Side-chain swaps in a minibinder for a putative O-methyltransferase

The target is a putative O-methyltransferase from Betaproteobacteria.

Target sequence: MLDDLFYFFREGLTEWKDERVPHRASLNFDADYCEQYTRASHLSDFRVLLAVVLERALAGVPLHGQALDLACGPGVLLGELAGQRPGMAFVGIDLSRAMLAEAERHIQHEHIANVRLMQGDMAHLPEIFGEQRFDLITWTFGLHYCPTAQQALATLNAAADLLRPGGTFFLVDLVRFKREATRRWFAHKYDREHGDSFFAEIQESYLASFSPTELADLLSKSRLRGMTMEWSRLFPVILFAHNRGVHEISPVHLDLPWRQRLKRAALRAVFDRSVGQAIVRR

Starting binder sequence: VKVDVDDDGNFVFDLDDDDDDDDVVAVVAAVLRTVRSRFVFFILFVLIMNLDDDDDGDDDDDDKEILRRIKVLLRVLKRLNEEEKKR

Structure prediction before any mutation:
Amino acid sequence: MLDDLFYFFREGLTEWKDERVPHRASLNFDADYCEQYTRASHLSDFRVLLAVVLERALAGVPLHGQALDLACGPGVLLGELAGQRPGMAFVGIDLSRAMLAEAERHIQHEHIANVRLMQGDMAHLPEIFGEQRFDLITWTFGLHYCPTAQQALATLNAAADLLRPGGTFFLVDLVRFKREATRRWFAHKYDREHGDSFFAEIQESYLASFSPTELADLLSKSRLRGMTMEWSRLFPVILFAHNRGVHEISPVHLDLPWRQRLKRAALRAVFDRSVGQAIVRR
Amino acid sequence: VKVDVDDDGNFVFDLDDDDDDDDVVAVVAAVLRTVRSRFVFFILFVLIMNLDDDDDGDDDDDDKEILRRIKVLLRVLKRLNEEEKKR
Repeated sequence: MLDDLFYFFREGLTEWKDERVPHRASLNFDADYCEQYTRASHLSDFRVLLAVVLERALAGVPLHGQALDLACGPGVLLGELAGQRPGMAFVGIDLSRAMLAEAERHIQHEHIANVRLMQGDMAHLPEIFGEQRFDLITWTFGLHYCPTAQQALATLNAAADLLRPGGTFFLVDLVRFKREATRRWFAHKYDREHGDSFFAEIQESYLASFSPTELADLLSKSRLRGMTMEWSRLFPVILFAHNRGVHEISPVHLDLPWRQRLKRAALRAVFDRSVGQAIVRR
Repeated sequence: VKVDVDDDGNFVFDLDDDDDDDDVVAVVAAVLRTVRSRFVFFILFVLIMNLDDDDDGDDDDDDKEILRRIKVLLRVLKRLNEEEKKR
């Protein structure tokens, strides 16, 4: 408790000095890592975060239409999105066959009928989808895997082109902490429960994450219109970027224990008070 | 359990020992939504986010004690909010 606050306070006093250290290119997602990732998705803190992410991702999203989840990973968020919008057709795309195998098991286990999974490189989205357009495009915890800012920008531009008029783009990602001590604290906080491969990946992810300033710059250069970036100094682990109203949500139902419902209420309130930065295009 | 904010911005709620977890969640959510004191909000947020919510316990007695502590916290925070407005 007090340790988290100490690290968040120290972040507020620190200037941005370091640059991203991109993920190693191969990202060896073996079956053991995918299993550890899935186990981590059932942790209380992850379930609470998922609830807050879902209600923001679905803000202004219709009951019917087509959706694309970029870098869908093991399909935990994708499955929840599809469950909340059973009238939409969802496509999940990921480069990792191991992740997609786990996503298929998850989707089948949860009896989700409106999801199609495909392997693909986000560098080739226009070729993959052709004339298909989407009412919702999500990019959740995948931005930091881009090896360069140029590839991140190309993906944002492809998303802008694939979006229907009036469609929703929603992004959530980790924020690069300014201090190494902070990155190690939050990565290590869960390491005893999840094994070494998950912990090592989380440390790489913090180092590969964009700062709010870097993401705002990317968004300003992109073809996405009407973008807002939301973040909070009280919970600086993640940020949102989207083309909907500041603090706009679509309430979702998740069957959470009462203690997790408390944490959900607290985290929602933090983001209801977040800084909403309108992105001005350059 | 009902939560209101009066004309002065003070919380109006009544929690007793019979109020269950759903009642406490509702009161906490309402306080978090409406409190204007950044100090009161911050204390409540931090304490809630550090609750032990591992679901390995069969022990309803632990739940009752945690609920009791939250009720006490809410009453303390209500008083702090009232005192801050008086200055």

Nothing here is measured: every structure and every effect on binding is a model's prediction.

What do the binder swaps V46F and I66E together mean for binding, relative to the starting design?

Prediction: Enhanced binding. In helix 2, F46 keeps valine's contact with target L5 using a larger hydrophobic side chain. In helix 3, E66 still lies against target W258 and adds a salt bridge to target R259. Either swap could be responsible, and both carry forward in the current lead.

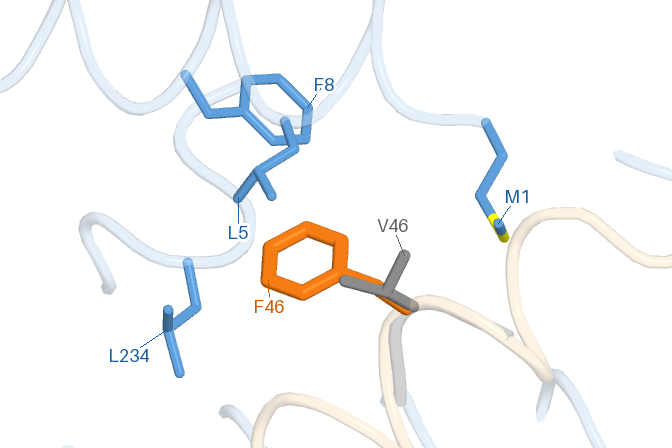
V46F near target M1, L5, F8 and L234, with the old side chain gray, the new one orange and target residues blue. Dashes in these pictures mark polar contacts in a single prediction; the text follows the consensus of the predictions, so the two can differ.

Would D60E hurt how this binder sticks to the target?

Prediction: No, likely no real effect. Neither acid makes steady contact with the target from this helix 3 position, so the extra length probably has nothing to act on. D60 stays.

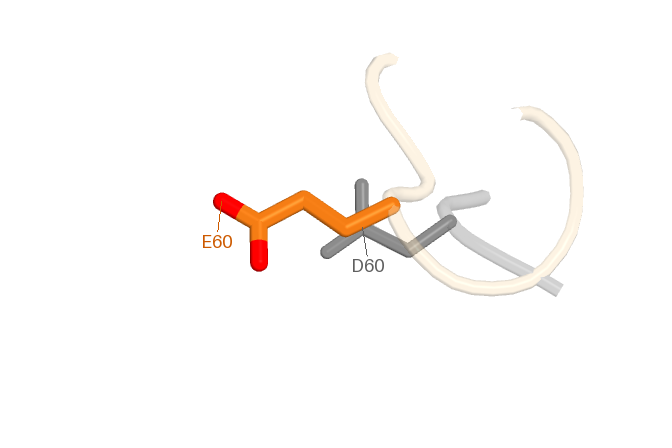
D60E, with no target residue close enough to be drawn.

Does D63V weaken or strengthen binding?

Prediction: Neither; it holds about steady. In helix 3, valine keeps the contact with target W258 but gives up aspartate's salt bridge to target R259. Binder E66 now packs against that arginine, which may compensate. The current lead keeps D63.

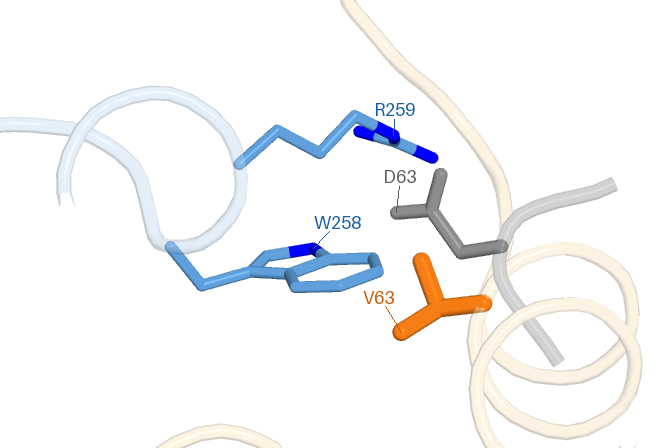
D63V beside target W258 and R259.

Would the mutant with E66L and L67E bind better or worse than the current lead?

Prediction: Far worse. L66 touches target W258 and R259 but cannot form glutamate's salt bridge, while E67 puts a charge against W258 where leucine offered a hydrophobic surface. Either could be costly, and the pair does not separate them. Both are dropped.

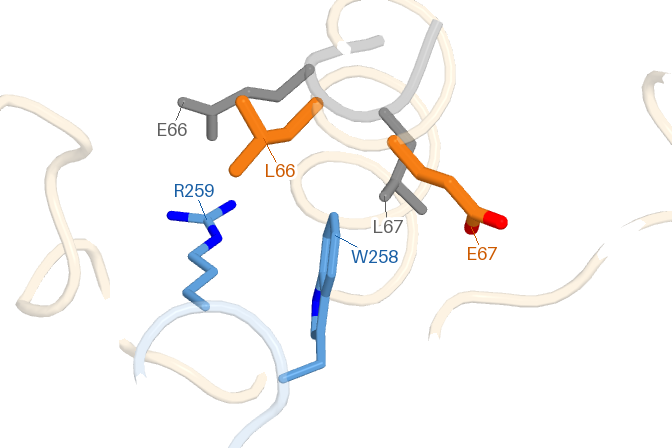
E66L and L67E beside target W258 and R259.

How do L44I and F46V alter the way the binder recognises the target?

Prediction: Recognition worsens. Binder position 44, in helix 2, has no steady target contact with either side chain. V46 loses phenylalanine's packing against target L5 and only grazes target M1. That makes the smaller residue at 46 the likelier cause, though L44I is not ruled out. Neither is kept.

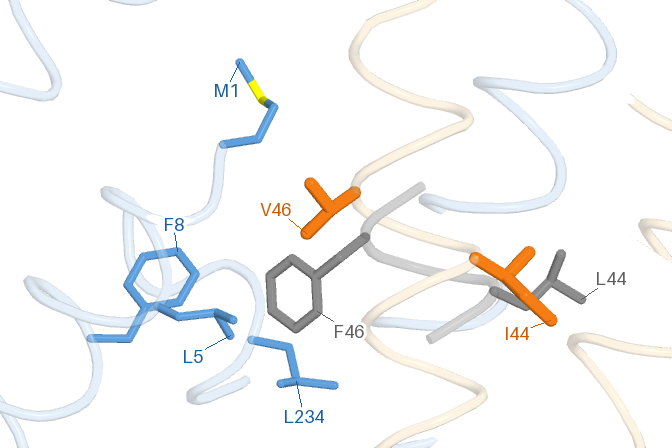
F46V and L44I, with target M1, L5, F8 and L234.

What is the consequence of V25W for binding?

Prediction: Greatly reduced binding. V25, in helix 1, nestles against target W258, R261 and L262. Tryptophan keeps R261 and L262 but loses W258, as does binder D21. The large ring seems to fit poorly in a space that suits valine, so V25 stays.

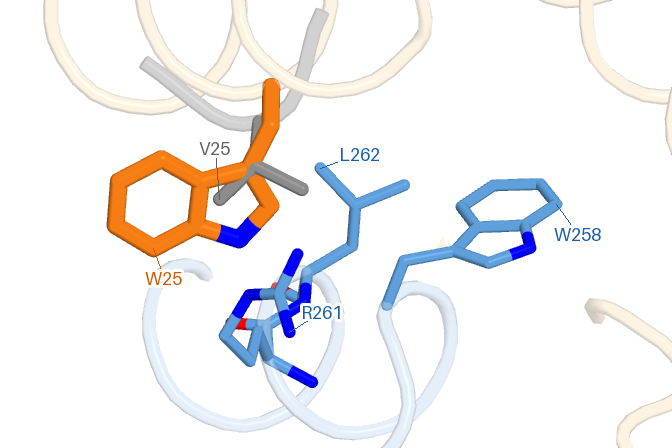
V25W among target W258, R261 and L262.

Would E66R hurt the binder's hold on the target?

Prediction: Yes, a great deal. R66 still touches target W258, but a salt bridge to target R259 gives way to two positive charges close together. Repulsion is a plausible cause, and binder D63 also loses contact with W258. E66 stays.

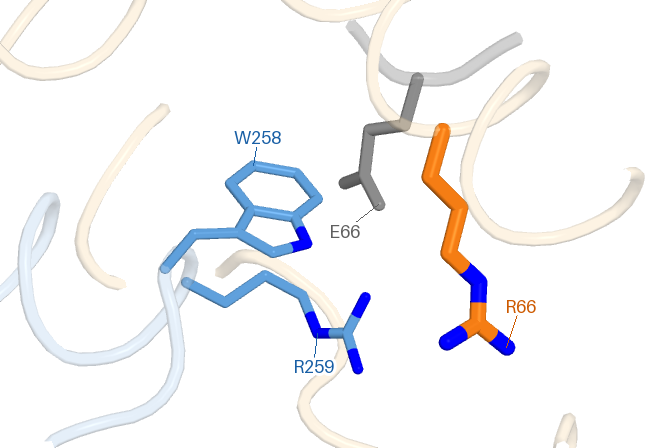
E66R beside target W258 and R259.

Do F45W and D62G together weaken or strengthen binding?

Prediction: Neither; there is little change. In helix 2, W45 preserves phenylalanine's packing on target A266 and V270 and also reaches target L5. In helix 3, glycine removes only a glancing contact with target R259. Position 45 appears to have room for a larger ring, although the swaps could offset each other. Neither is adopted.

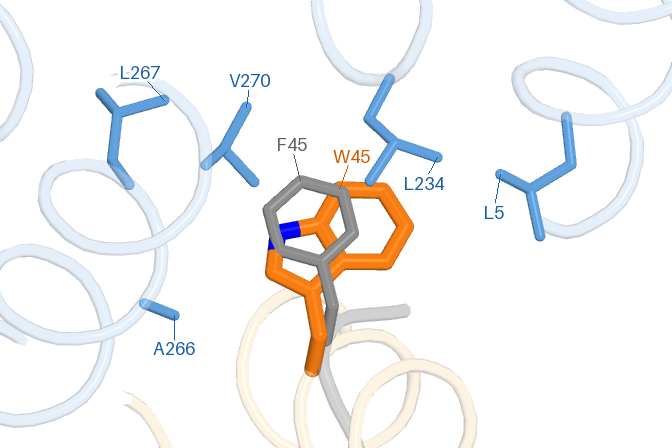
F45W with target L5, L234, A266, L267 and V270.

Would the V35I mutant bind better or worse than the current lead?

Prediction: Worse. Both residues make a backbone hydrogen bond to target R273 from this loop position, and binder F42 and F45 even gain contacts in the mutant. The contacts do not explain the decline. V35 stays.

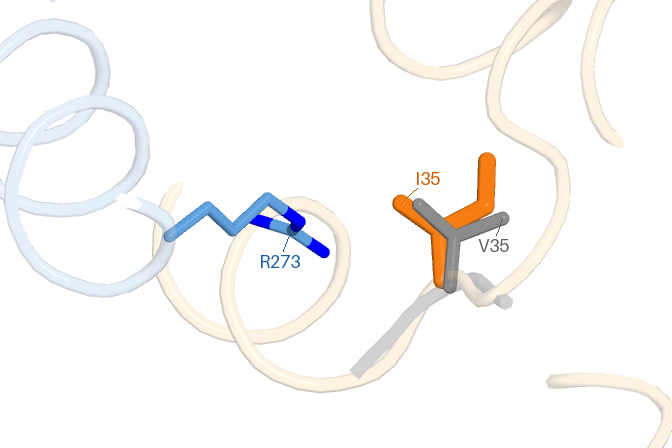
V35I beside target R273.

How do L32S and E66Y alter recognition of the target?

Prediction: Recognition worsens sharply. In helix 1, serine retains the backbone hydrogen bond to target R273 but loses leucine's packing on target A265 and A266. Y66 rests against target W258 and R259 without a salt bridge, although binder D62 gains one to R259. Lost hydrophobic cover, lost charge at 66 or both may be responsible. Both swaps are dropped.

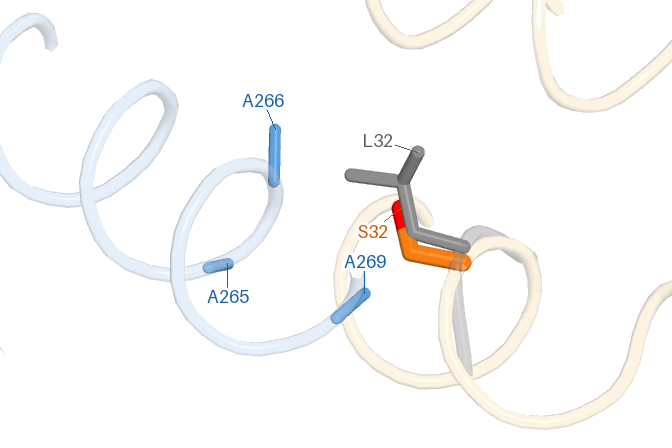
L32S near target A265, A266 and A269.

What does L47Y mean for binding?

Prediction: Enhanced binding. Neither leucine nor tyrosine steadily touches the target from this helix 2 position. Elsewhere, binder E66 loses its salt bridge to target R259, and binder N50 its hydrogen bond to the backbone of target M1. The contacts leave the gain unexplained, but suggest that these bonds are not essential. Y47 joins F46 and E66 in the current lead.

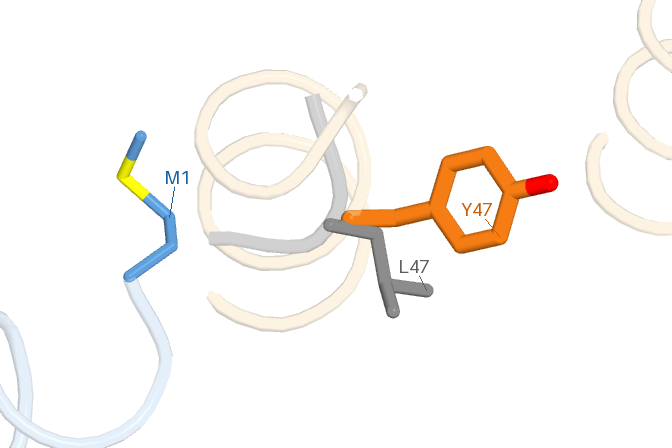
L47Y near target M1.

Would F42L with E66Y hurt how the binder sticks to the target?

Prediction: Yes, it should hurt. In helix 2, L42 keeps phenylalanine's contact with target L234 and adds target F9. Y66 keeps target W258 and adds packing on target R259, while binder D53 loses its own packing there. The current lead already lacks the E66 salt bridge, so its loss cannot be the reason. Neither swap can be singled out, and neither is kept.

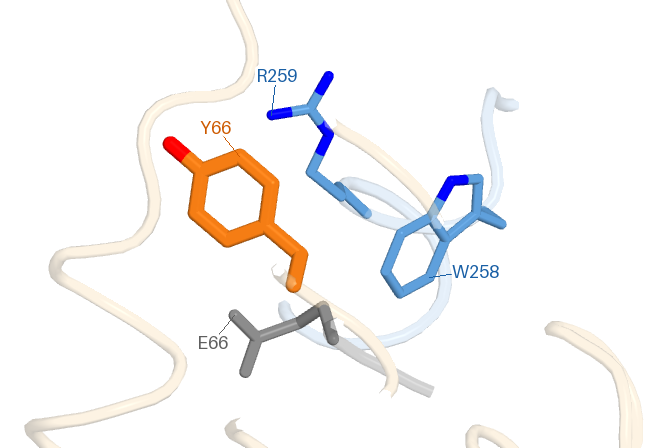
E66Y beside target W258 and R259.

Does L51I weaken or strengthen binding?

Prediction: Neither; it is about level. This loop residue keeps its backbone hydrogen bond to target K263, while its side chain trades contact with target L262 for target R259. The two similarly sized hydrophobic residues seem interchangeable here. L51 stays.

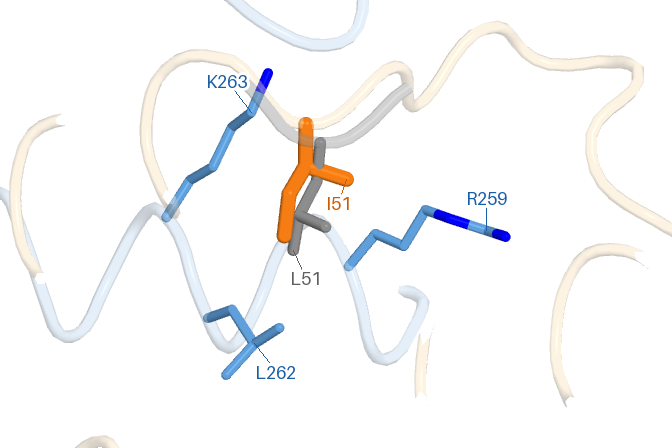
L51I with target R259, L262 and K263.

Would the mutant with V25A and L51F bind better or worse than the current lead?

Prediction: Worse. A25 reaches only target L262, giving up target W258 and R261. F51 keeps the backbone bond to target K263 and widens its packing from L262 to target R259 and K263. The shrunken side chain at 25 is the likelier cause, though the ring at 51 may contribute. Both are dropped.

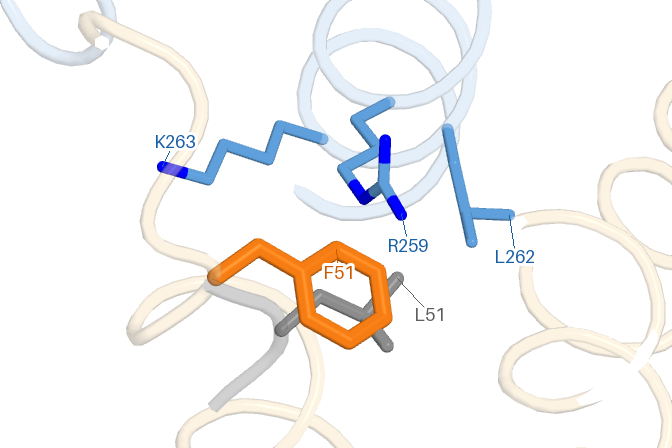
L51F with target R259, L262 and K263.

The best design overall carries V46F, L47Y and I66E. It is predicted to bind far better than the starting design, with a confidently modelled interface.

Final binder sequence: VKVDVDDDGNFVFDLDDDDDDDDVVAVVAAVLRTVRSRFVFFILFFYIMNLDDDDDGDDDDDDKEELRRIKVLLRVLKRLNEEEKKR

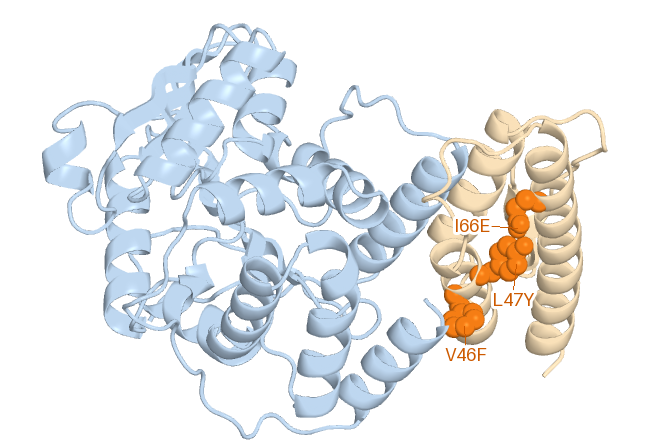
The whole final complex, with the target pale blue, the binder pale orange and the side chains that differ from the start as orange spheres.

What does this target want from a binder? The predictions favor hydrophobic cover along the target helix from W258 to R273. Binder V25, V28 and L32 supply it from helix 1, F41, F45, I48 and M49 from helix 2, and L67 and I70 from helix 3. Binder F42 covers target L234, and an aromatic residue at 46 appears to suit target L2 and L5. Tyrosine is favored at binder position 47, for reasons the contacts do not reveal.

Around this surface, binder acids D22, D53 and D63 pair with target R261, K263 and R259 respectively, though the D63 pairing seems dispensable. Backbone hydrogen bonds link binder positions 32 and 35 to target R273, and 51 to target K263. Glutamate is the favored residue at binder position 66, even without a lasting salt bridge.

The predictions favor keeping valine at binder positions 25 and 35, and argue most clearly against tryptophan at 25 and arginine at 66. Paired swaps give less certain warnings against shrinking 25, 32 or 46, placing leucine at 42, leucine or tyrosine at 66, or a charge at 67.